# Designing a minibinder for a SnoaL-like protein

The target is a SnoaL-like domain-containing protein from unclassified Chloroflexota.

Target sequence: MSMTPSPEIKATMLEFYRRVLAGEAEAANDLISRHPETVFIGSAGEWVDDQETLRSGTLPAGEGLLVGPAPVAFERGGIGWFADQPTWLFADGSKAEMRMSAVLVRDDPGWRIVHTHLSVAVPDDQCVMLQRRWKHGIPTDFAAGQPAS

Starting binder: GSNKKKGMALAKKAMALVNKGTLDDVEEIFSLMQQAIDLIEDPQDREYGQDLLDQIKAAYKSGKTSPKSIINQLQFALEQLQKIFA

Co-folded model of the target and the binder:
Amino acid sequence: MSMTPSPEIKATMLEFYRRVLAGEAEAANDLISRHPETVFIGSAGEWVDDQETLRSGTLPAGEGLLVGPAPVAFERGGIGWFADQPTWLFADGSKAEMRMSAVLVRDDPGWRIVHTHLSVAVPDDQCVMLQRRWKHGIPTDFAAGQPAS
Amino acid sequence: GSNKKKGMALAKKAMALVNKGTLDDVEEIFSLMQQAIDLIEDPQDREYGQDLLDQIKAAYKSGKTSPKSIINQLQFALEQLQKIFA
């Protein structure tokens, strides 16, 4: 199998990060595929699978992702994938370590994102704690904060 | 001295300029960061530093990212550079 490193996919994802963090929403949306099966999965329970919603979201100014230390990007034919451990920068300067997975398709003249999954790394013992609460009907404690986007 | 000592000094000088809280010295900050990155011996660490600097430069040149956001990004990147040179 001839999987090839893809500097182009890496550049596309880093440009997506930049556009989002800069608040360039329309320009960031230009990197999202118009394929009807496009799905973006966010870290706060978001499951966004419809083009209007994908293109209508906003984030607070100065929030978004900075590239991690070892992003990987590969392609084979007209499909490729990207993985990264970026840092989410909040507007007040606080930070969270994230994990990004993305799938891209070739849509000349470049690549377009058909799938993202952004997550926070949760230690196993905390995952087990959540599973035990759910099994016992104890609600998840998402008090004042709510999923945005 | 060693490249680690030189790199740490460059990163700390850039951080001191960032901590003034304005972007008046932004071109000097970018120059100091590039000099530090050029001293990184590990290719993967050097690429990481370069990726961060390139992302921040592009955000700055866009004219659409607030000065506070650029400062926050620079502070993060310089913390990463200091960890590399530690």

All structures and binding effects described here are computed, and none has been measured.

## Side chains on binder helices 3 and 4

What does Y48→L/Q73→M/E79→L do to the starting binder, our template until a variant outperforms it? Binder Y48 lies against target G68 and P69, Q73 touches target L21, and E79 forms a salt bridge with target K95. Predicted affinity falls sharply, and the template stays. The variant has no reliable binding position. Losing an aromatic ring and a charge pair could both matter, but their effects cannot be separated here.

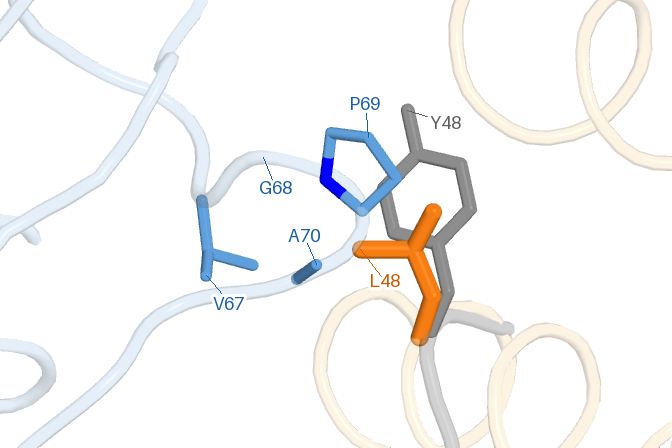
Y48→L, overlaid on the template's pose beside target V67 to A70, with the old side chain gray, the new one orange and target residues blue. Here and below, any dashes link polar atoms that lie close in one sampled model; the text goes by what most predictions agree on, which may be fewer bonds.

How does the template respond to A58→S/E79→A? A58, on helix 3, rests against target R18, while E79, on helix 4, pairs with target K95. The modelled interface is about as good as before, so neither substitution is kept. S58 adds a hydrogen bond to R18, and A79 makes no lasting target contact. Either the salt bridge contributes little or the new bond offsets its loss.

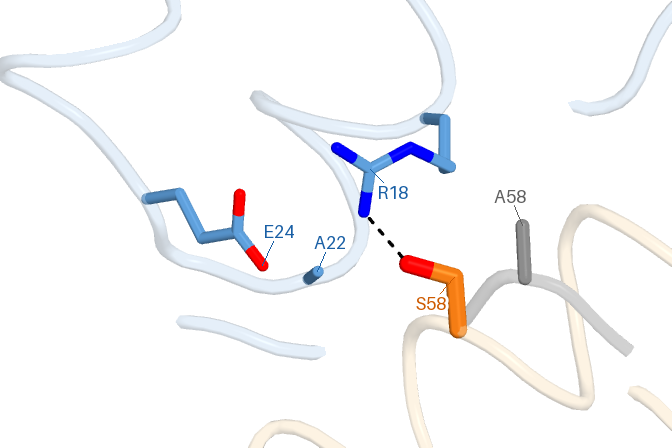
A58→S beside target R18, A22 and E24.

What follows from Y48→Q/N72→M/F76→E? Y48 covers target G68 and P69. On helix 4, N72 touches target L89 and G93 and hydrogen-bonds to the A91 backbone, while F76 sits against target L66, T87 and K95. This variant is expected to be a much weaker binder and is dropped. No convincing complex emerges, plausibly because polar side chains replace both rings and a charge now faces the target's nonpolar L66.

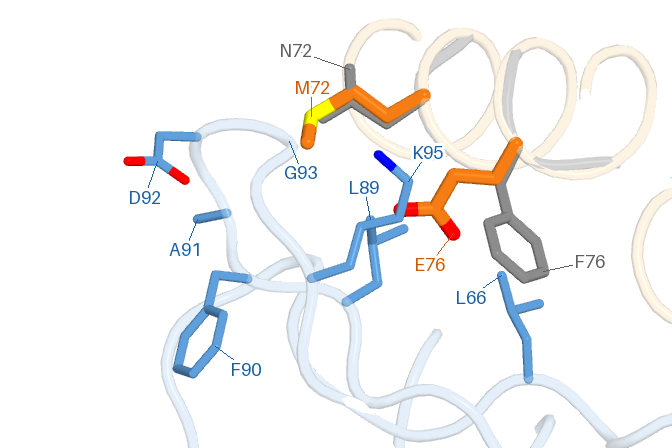
N72→M and F76→E, overlaid on the template's pose near target L66, L89, A91, G93 and K95.

And D51→N/S69→A? Binder D51, on helix 3, forms a salt bridge with target K10 and touches L14; S69, on helix 4, only grazes target G62 and L89. Predicted affinity rises, and this variant becomes the template. N51 lies against target V67, and A69 just brushes G62. Binder L52 shifts from target V67 to L66, and binder N72 loses touch with L89. A neutral amide may sit more comfortably than a charge beside nonpolar residues, and alanine favors a helix, but either substitution could be responsible.

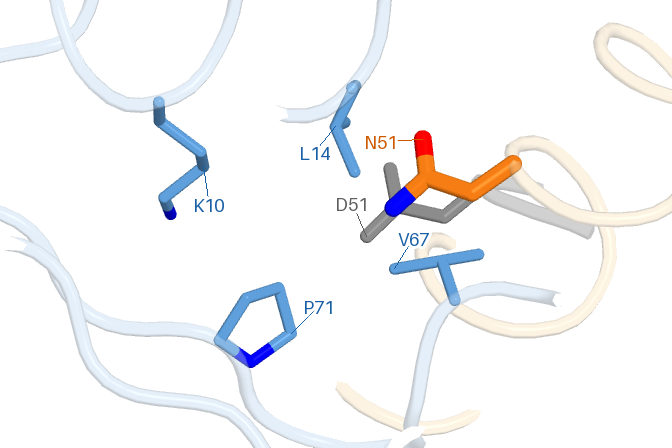
D51→N among target K10, L14, V67 and P71.

## Helix 3 and the loop that follows it

How does Q55→N/K64→R fare? Binder Q55, on helix 3, hydrogen-bonds to the backbone of target L65 and V67 and touches L66. K64, in the loop, skims target A22, G23, E24 and A61. The modelled interface deteriorates greatly, and the template is retained. N55 touches target R18 but makes neither backbone bond, binder L52 loses target L66, and R64 remains peripheral. Asparagine carries the same amide as glutamine on a chain one carbon shorter, so it probably cannot reach the target backbone.

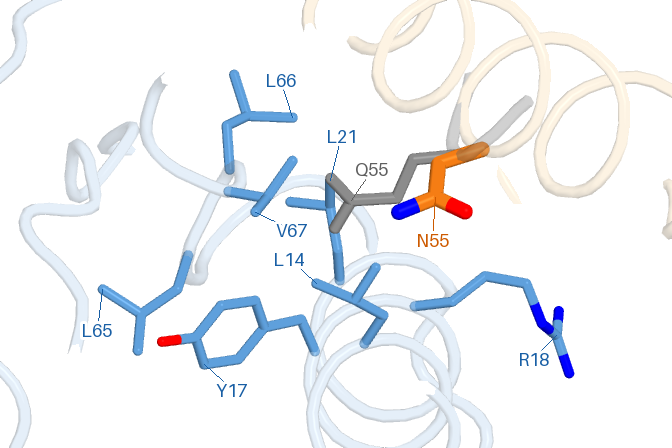
Q55→N with target Y17, R18, L21, L65, L66 and V67.

What is the effect of N51→W/F76→N? N51 touches target V67, and across on helix 4, F76 contacts target L66, T87 and K95. A steep fall in predicted affinity rules the variant out. Its placement on the target is uncertain. Tryptophan may be too bulky at position 51, while asparagine offers little of the nonpolar surface that F76 supplies.

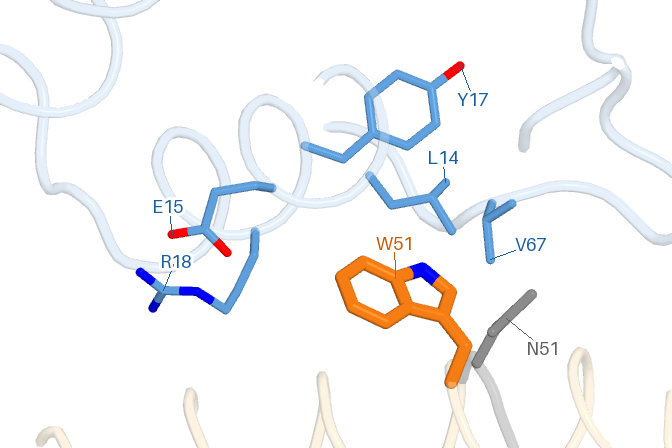
N51→W near target L14, Y17, R18 and V67.

Where does E47→R/Q55→Y/S62→L lead? Along helix 3, E47 pairs with target K10, Q55 bonds to the backbone of target L65 and V67, and S62 lightly touches target A22 and E24. The variant is expected to be a far weaker binder, leaving the template unchanged. It finds no well-defined position. Arginine would put like charges together at K10, and tyrosine cannot reproduce the donor and acceptor arrangement of an amide; either could disrupt the fit.

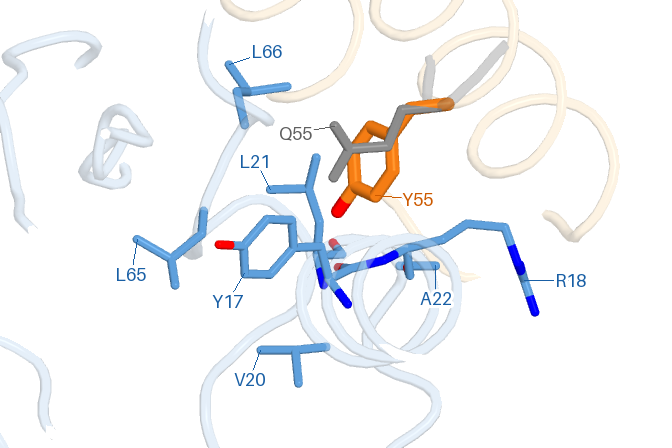
Q55→Y, overlaid on the template's pose near target Y17, R18, L21, L65 and L66.

What about E47→V/L52→F, both on helix 3? E47 holds the salt bridge to target K10, and L52 nestles against target L66. Here the modelled interface deteriorates badly, and both substitutions are discarded. V47 has no persistent target contact, and F52 only brushes L66 and V67. The charge pair is gone, and the larger, stiffer ring seems to fit less closely than leucine.

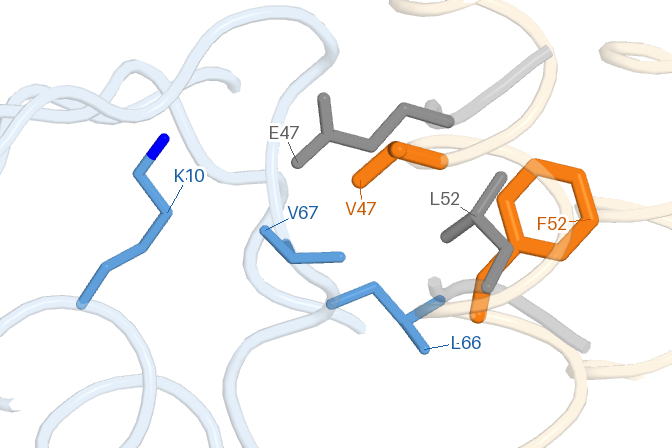
L52→F and E47→V with target K10, L66 and V67.

What happens with I56→V/T65→V? I56, on helix 3, has no steady contact with the target, and loop residue T65 grazes target L21, A22, A61 and G62. The variant is expected to be a stronger binder and takes over as the template. V56 still makes no regular contact, whereas V65 settles against A22, A61 and G62. Exchanging threonine's hydroxyl for a methyl group preserves its shape and likely suits these small, nonpolar neighbors, although an indirect contribution from V56 remains possible.

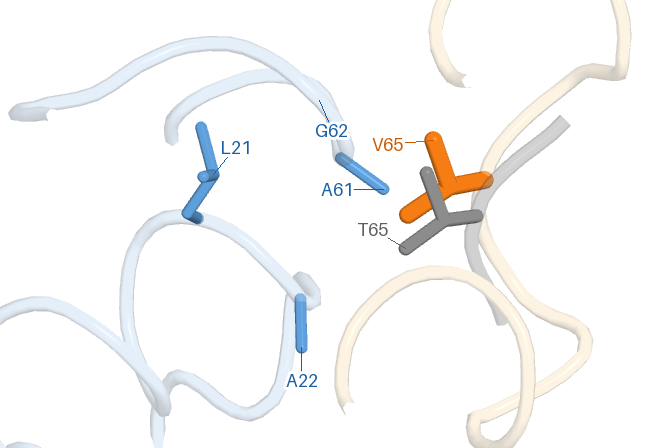
T65→V beside target L21, A22, A61 and G62.

## Contacts with the target's helices and strands

How does E47→Q/Q55→W/F76→D compare? Binder E47 pairs with target K10. Q55 now touches target R18, L21 and L66 while bonding to the L65 and V67 backbone, and F76 meets target L66, T87 and K95. Predicted affinity falls a long way, so the template stands. No dependable arrangement is found. The substitutions remove a charge pair, put a bulky ring in the amide's place and bring an acid near L66, and any of these might be costly.

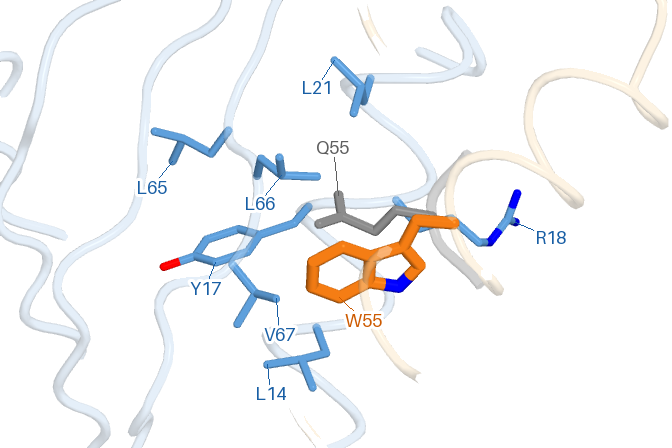
Q55→W among target Y17, R18, L21, L65, L66 and V67.

What comes of D45→A/N72→R/Q73→Y? D45, on helix 3, makes no sustained target contact. On helix 4, N72 touches target G93, and Q73 touches target L21 and L89. The modelled interface improves, making this the new template. A45 remains without a steady partner. R72 lies against target A91 and hydrogen-bonds to the backbone of G62 and A91. Y73 contacts target L21, E63, L66 and L89 and bonds to the E63 backbone.

Elsewhere, binder N51 gains contact with target L14, Q55 bonds to the target Y17 backbone, and S62 meets target A22, while V65 loses target A61 and G62. Arginine's reach and tyrosine's ability to both cover leucines and form a hydrogen bond probably help, though no substitution is tested alone.

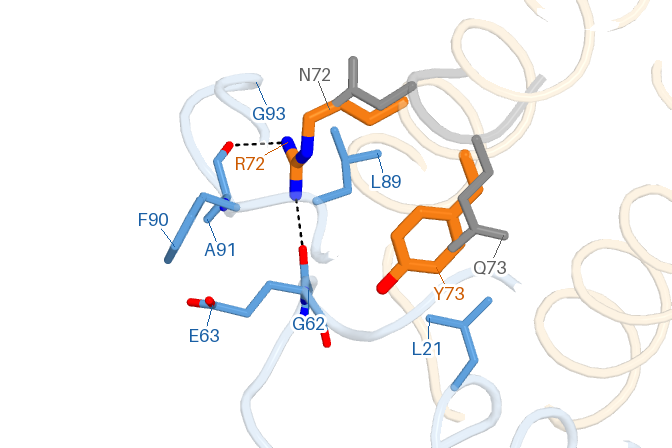
Q73→Y and N72→R with target L21, G62, E63, L89, A91 and G93.

How does this template take E47→Q/E79→P? The two glutamates form salt bridges, E47 with target K10 and E79 with target K95. The variant is expected to be a weaker binder and is not adopted. Neither replacement keeps a steady target contact. Binder N51 also loses target L14, and the bonds from binder Q55 to target Y17 and from binder Y73 to target E63 disappear. Since alanine at 79 was tolerated alongside S58, likely causes are the lost K10 pairing, proline distorting helix 4, or both.

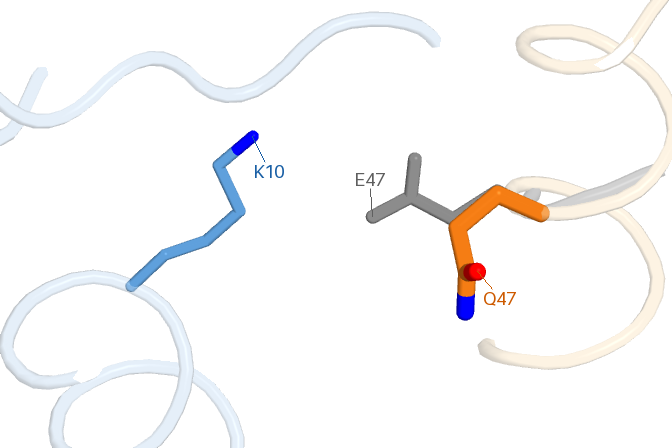
E47→Q beside target K10.

## Opposite the target's loops

What does Y48→E/D54→E/E79→L bring? On helix 3, Y48 rests on target G68 and P69, and D54 scarcely reaches target R18; E79 pairs with target K95. The modelled interface deteriorates severely, and nothing is carried forward. The binder has no clear docking position. Glycine and proline offer a shallow surface well suited to a flat ring, so a charged, flexible glutamate at 48 is a plausible culprit, though the other substitutions may contribute.

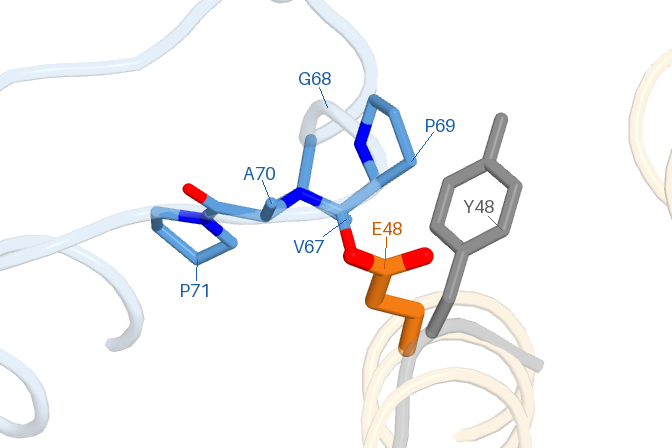
Y48→E, overlaid on the template's pose along target V67 to P71.

What results from Y48→L/A59→G/Y73→L? Y48 covers target G68 and P69, and A59, also on helix 3, skims target L21 and A22. Y73 contacts target L21, E63, L66 and L89 and bonds to the E63 backbone. Predicted affinity drops heavily, and the template holds. The complex cannot be modelled with any certainty. Leucine lacks both tyrosine's flat face and its hydroxyl, and glycine may also loosen the helix.

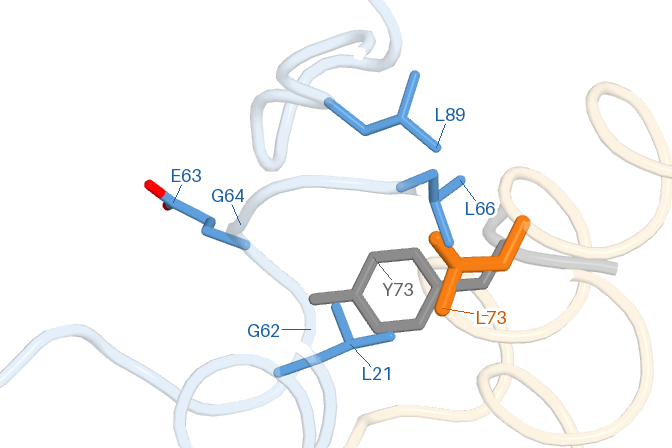
Y73→L near target L21, E63, L66 and L89.

How about Y48→L/S62→D? Y48 lies on target G68 and P69, while S62, near the end of helix 3, touches target A22 and bonds to its backbone. This variant is expected to be a much weaker binder and is set aside. Again no trustworthy complex forms. Leucine at 48 recurs in variants that lose their placement, suggesting that hydrophobicity alone is insufficient there. Aspartate at 62, however, also lacks serine's hydrogen-bond donor and might repel target E24.

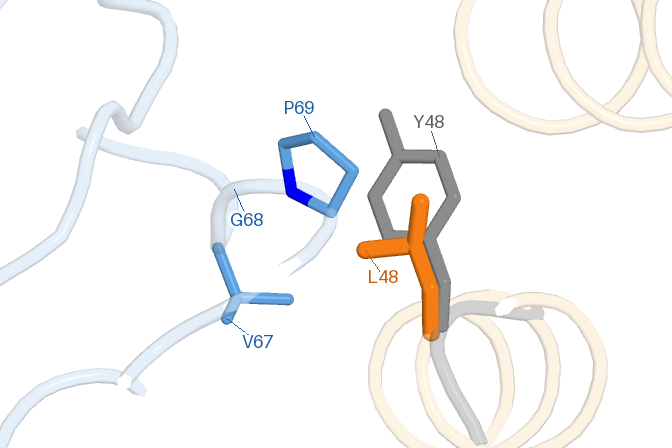
Y48→L, overlaid on the template's pose beside target V67, G68 and P69.

What changes with N51→I/Q55→M/Y73→M? N51 touches target L14. Q55 bonds to the backbone of target Y17, L65 and V67 and contacts R18, L21 and L66. Y73 bonds to the target E63 backbone and meets L21, L66 and L89. Predicted affinity falls steeply, and the template remains. I51 touches target L14 and V67, M55 touches target Y17, L66 and V67, and M73 touches target L21 and G62, but the backbone bonds are gone.

Binder Y48 gains target V67, and V65 regains target A61 and G62. Meanwhile, binder E47, S62 and K64 lose their respective contacts with target K10, A22 and E24. Nonpolar packing apparently cannot make up for the lost polar interactions.

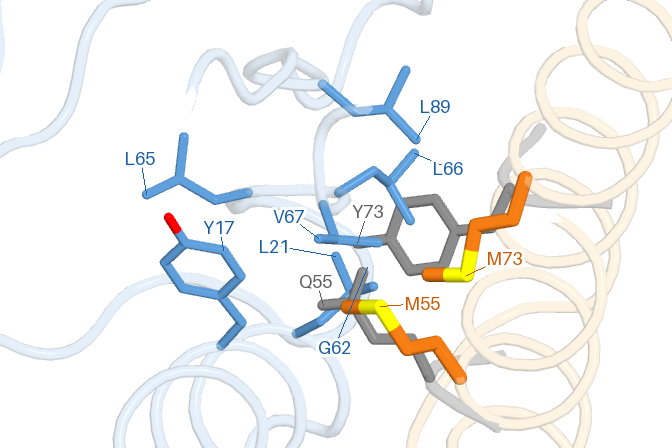
Q55→M and Y73→M with target Y17, L21, G62, L65, L66, V67 and L89.

## What the target asks of a binder

The best design carries D45→A/D51→N/I56→V/T65→V/S69→A/N72→R/Q73→Y. It is expected to be a much stronger binder than the starting design, and its interface is modelled with confidence.

Final binder: GSNKKKGMALAKKAMALVNKGTLDDVEEIFSLMQQAIDLIEDPQAREYGQNLLDQVKAAYKSGKVSPKAIIRYLQFALEQLQKIFA

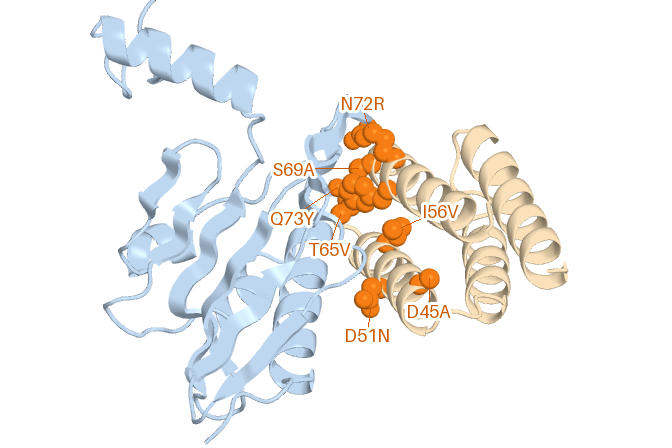
The whole final complex, with the target pale blue, the binder pale orange and side chains that differ from the start as orange spheres.

Because substitutions always came in groups, preferences at individual positions are inferences. On helix 3, the predictions favor glutamine at 55, whose amide reaches the target backbone at Y17, L65 and V67. They also favor tyrosine at 48 over target G68 and P69, glutamate at 47 opposite target K10, neutral asparagine at 51 beside target L14, and leucine at 52 against target L66 and V67. In the loop, valine at 65 suits target A22.

On helix 4, the predictions favor arginine at 72 for bonding to the target backbone at G62 and A91, tyrosine at 73 among target L21, L66 and L89, and phenylalanine at 76 against target L66, T87 and K95. The salt bridge from binder E79 to target K95 appears more dispensable.

The predictions argue against shortening Q55, making it aromatic or nonpolar, removing the rings at 48, 73 or 76, losing the negative charge at 47, adding bulky rings at 51 or 52, and placing proline in helix 4. Overall, they favor a binder that covers the target's nonpolar surface while keeping its hydrogen bonds to the target backbone.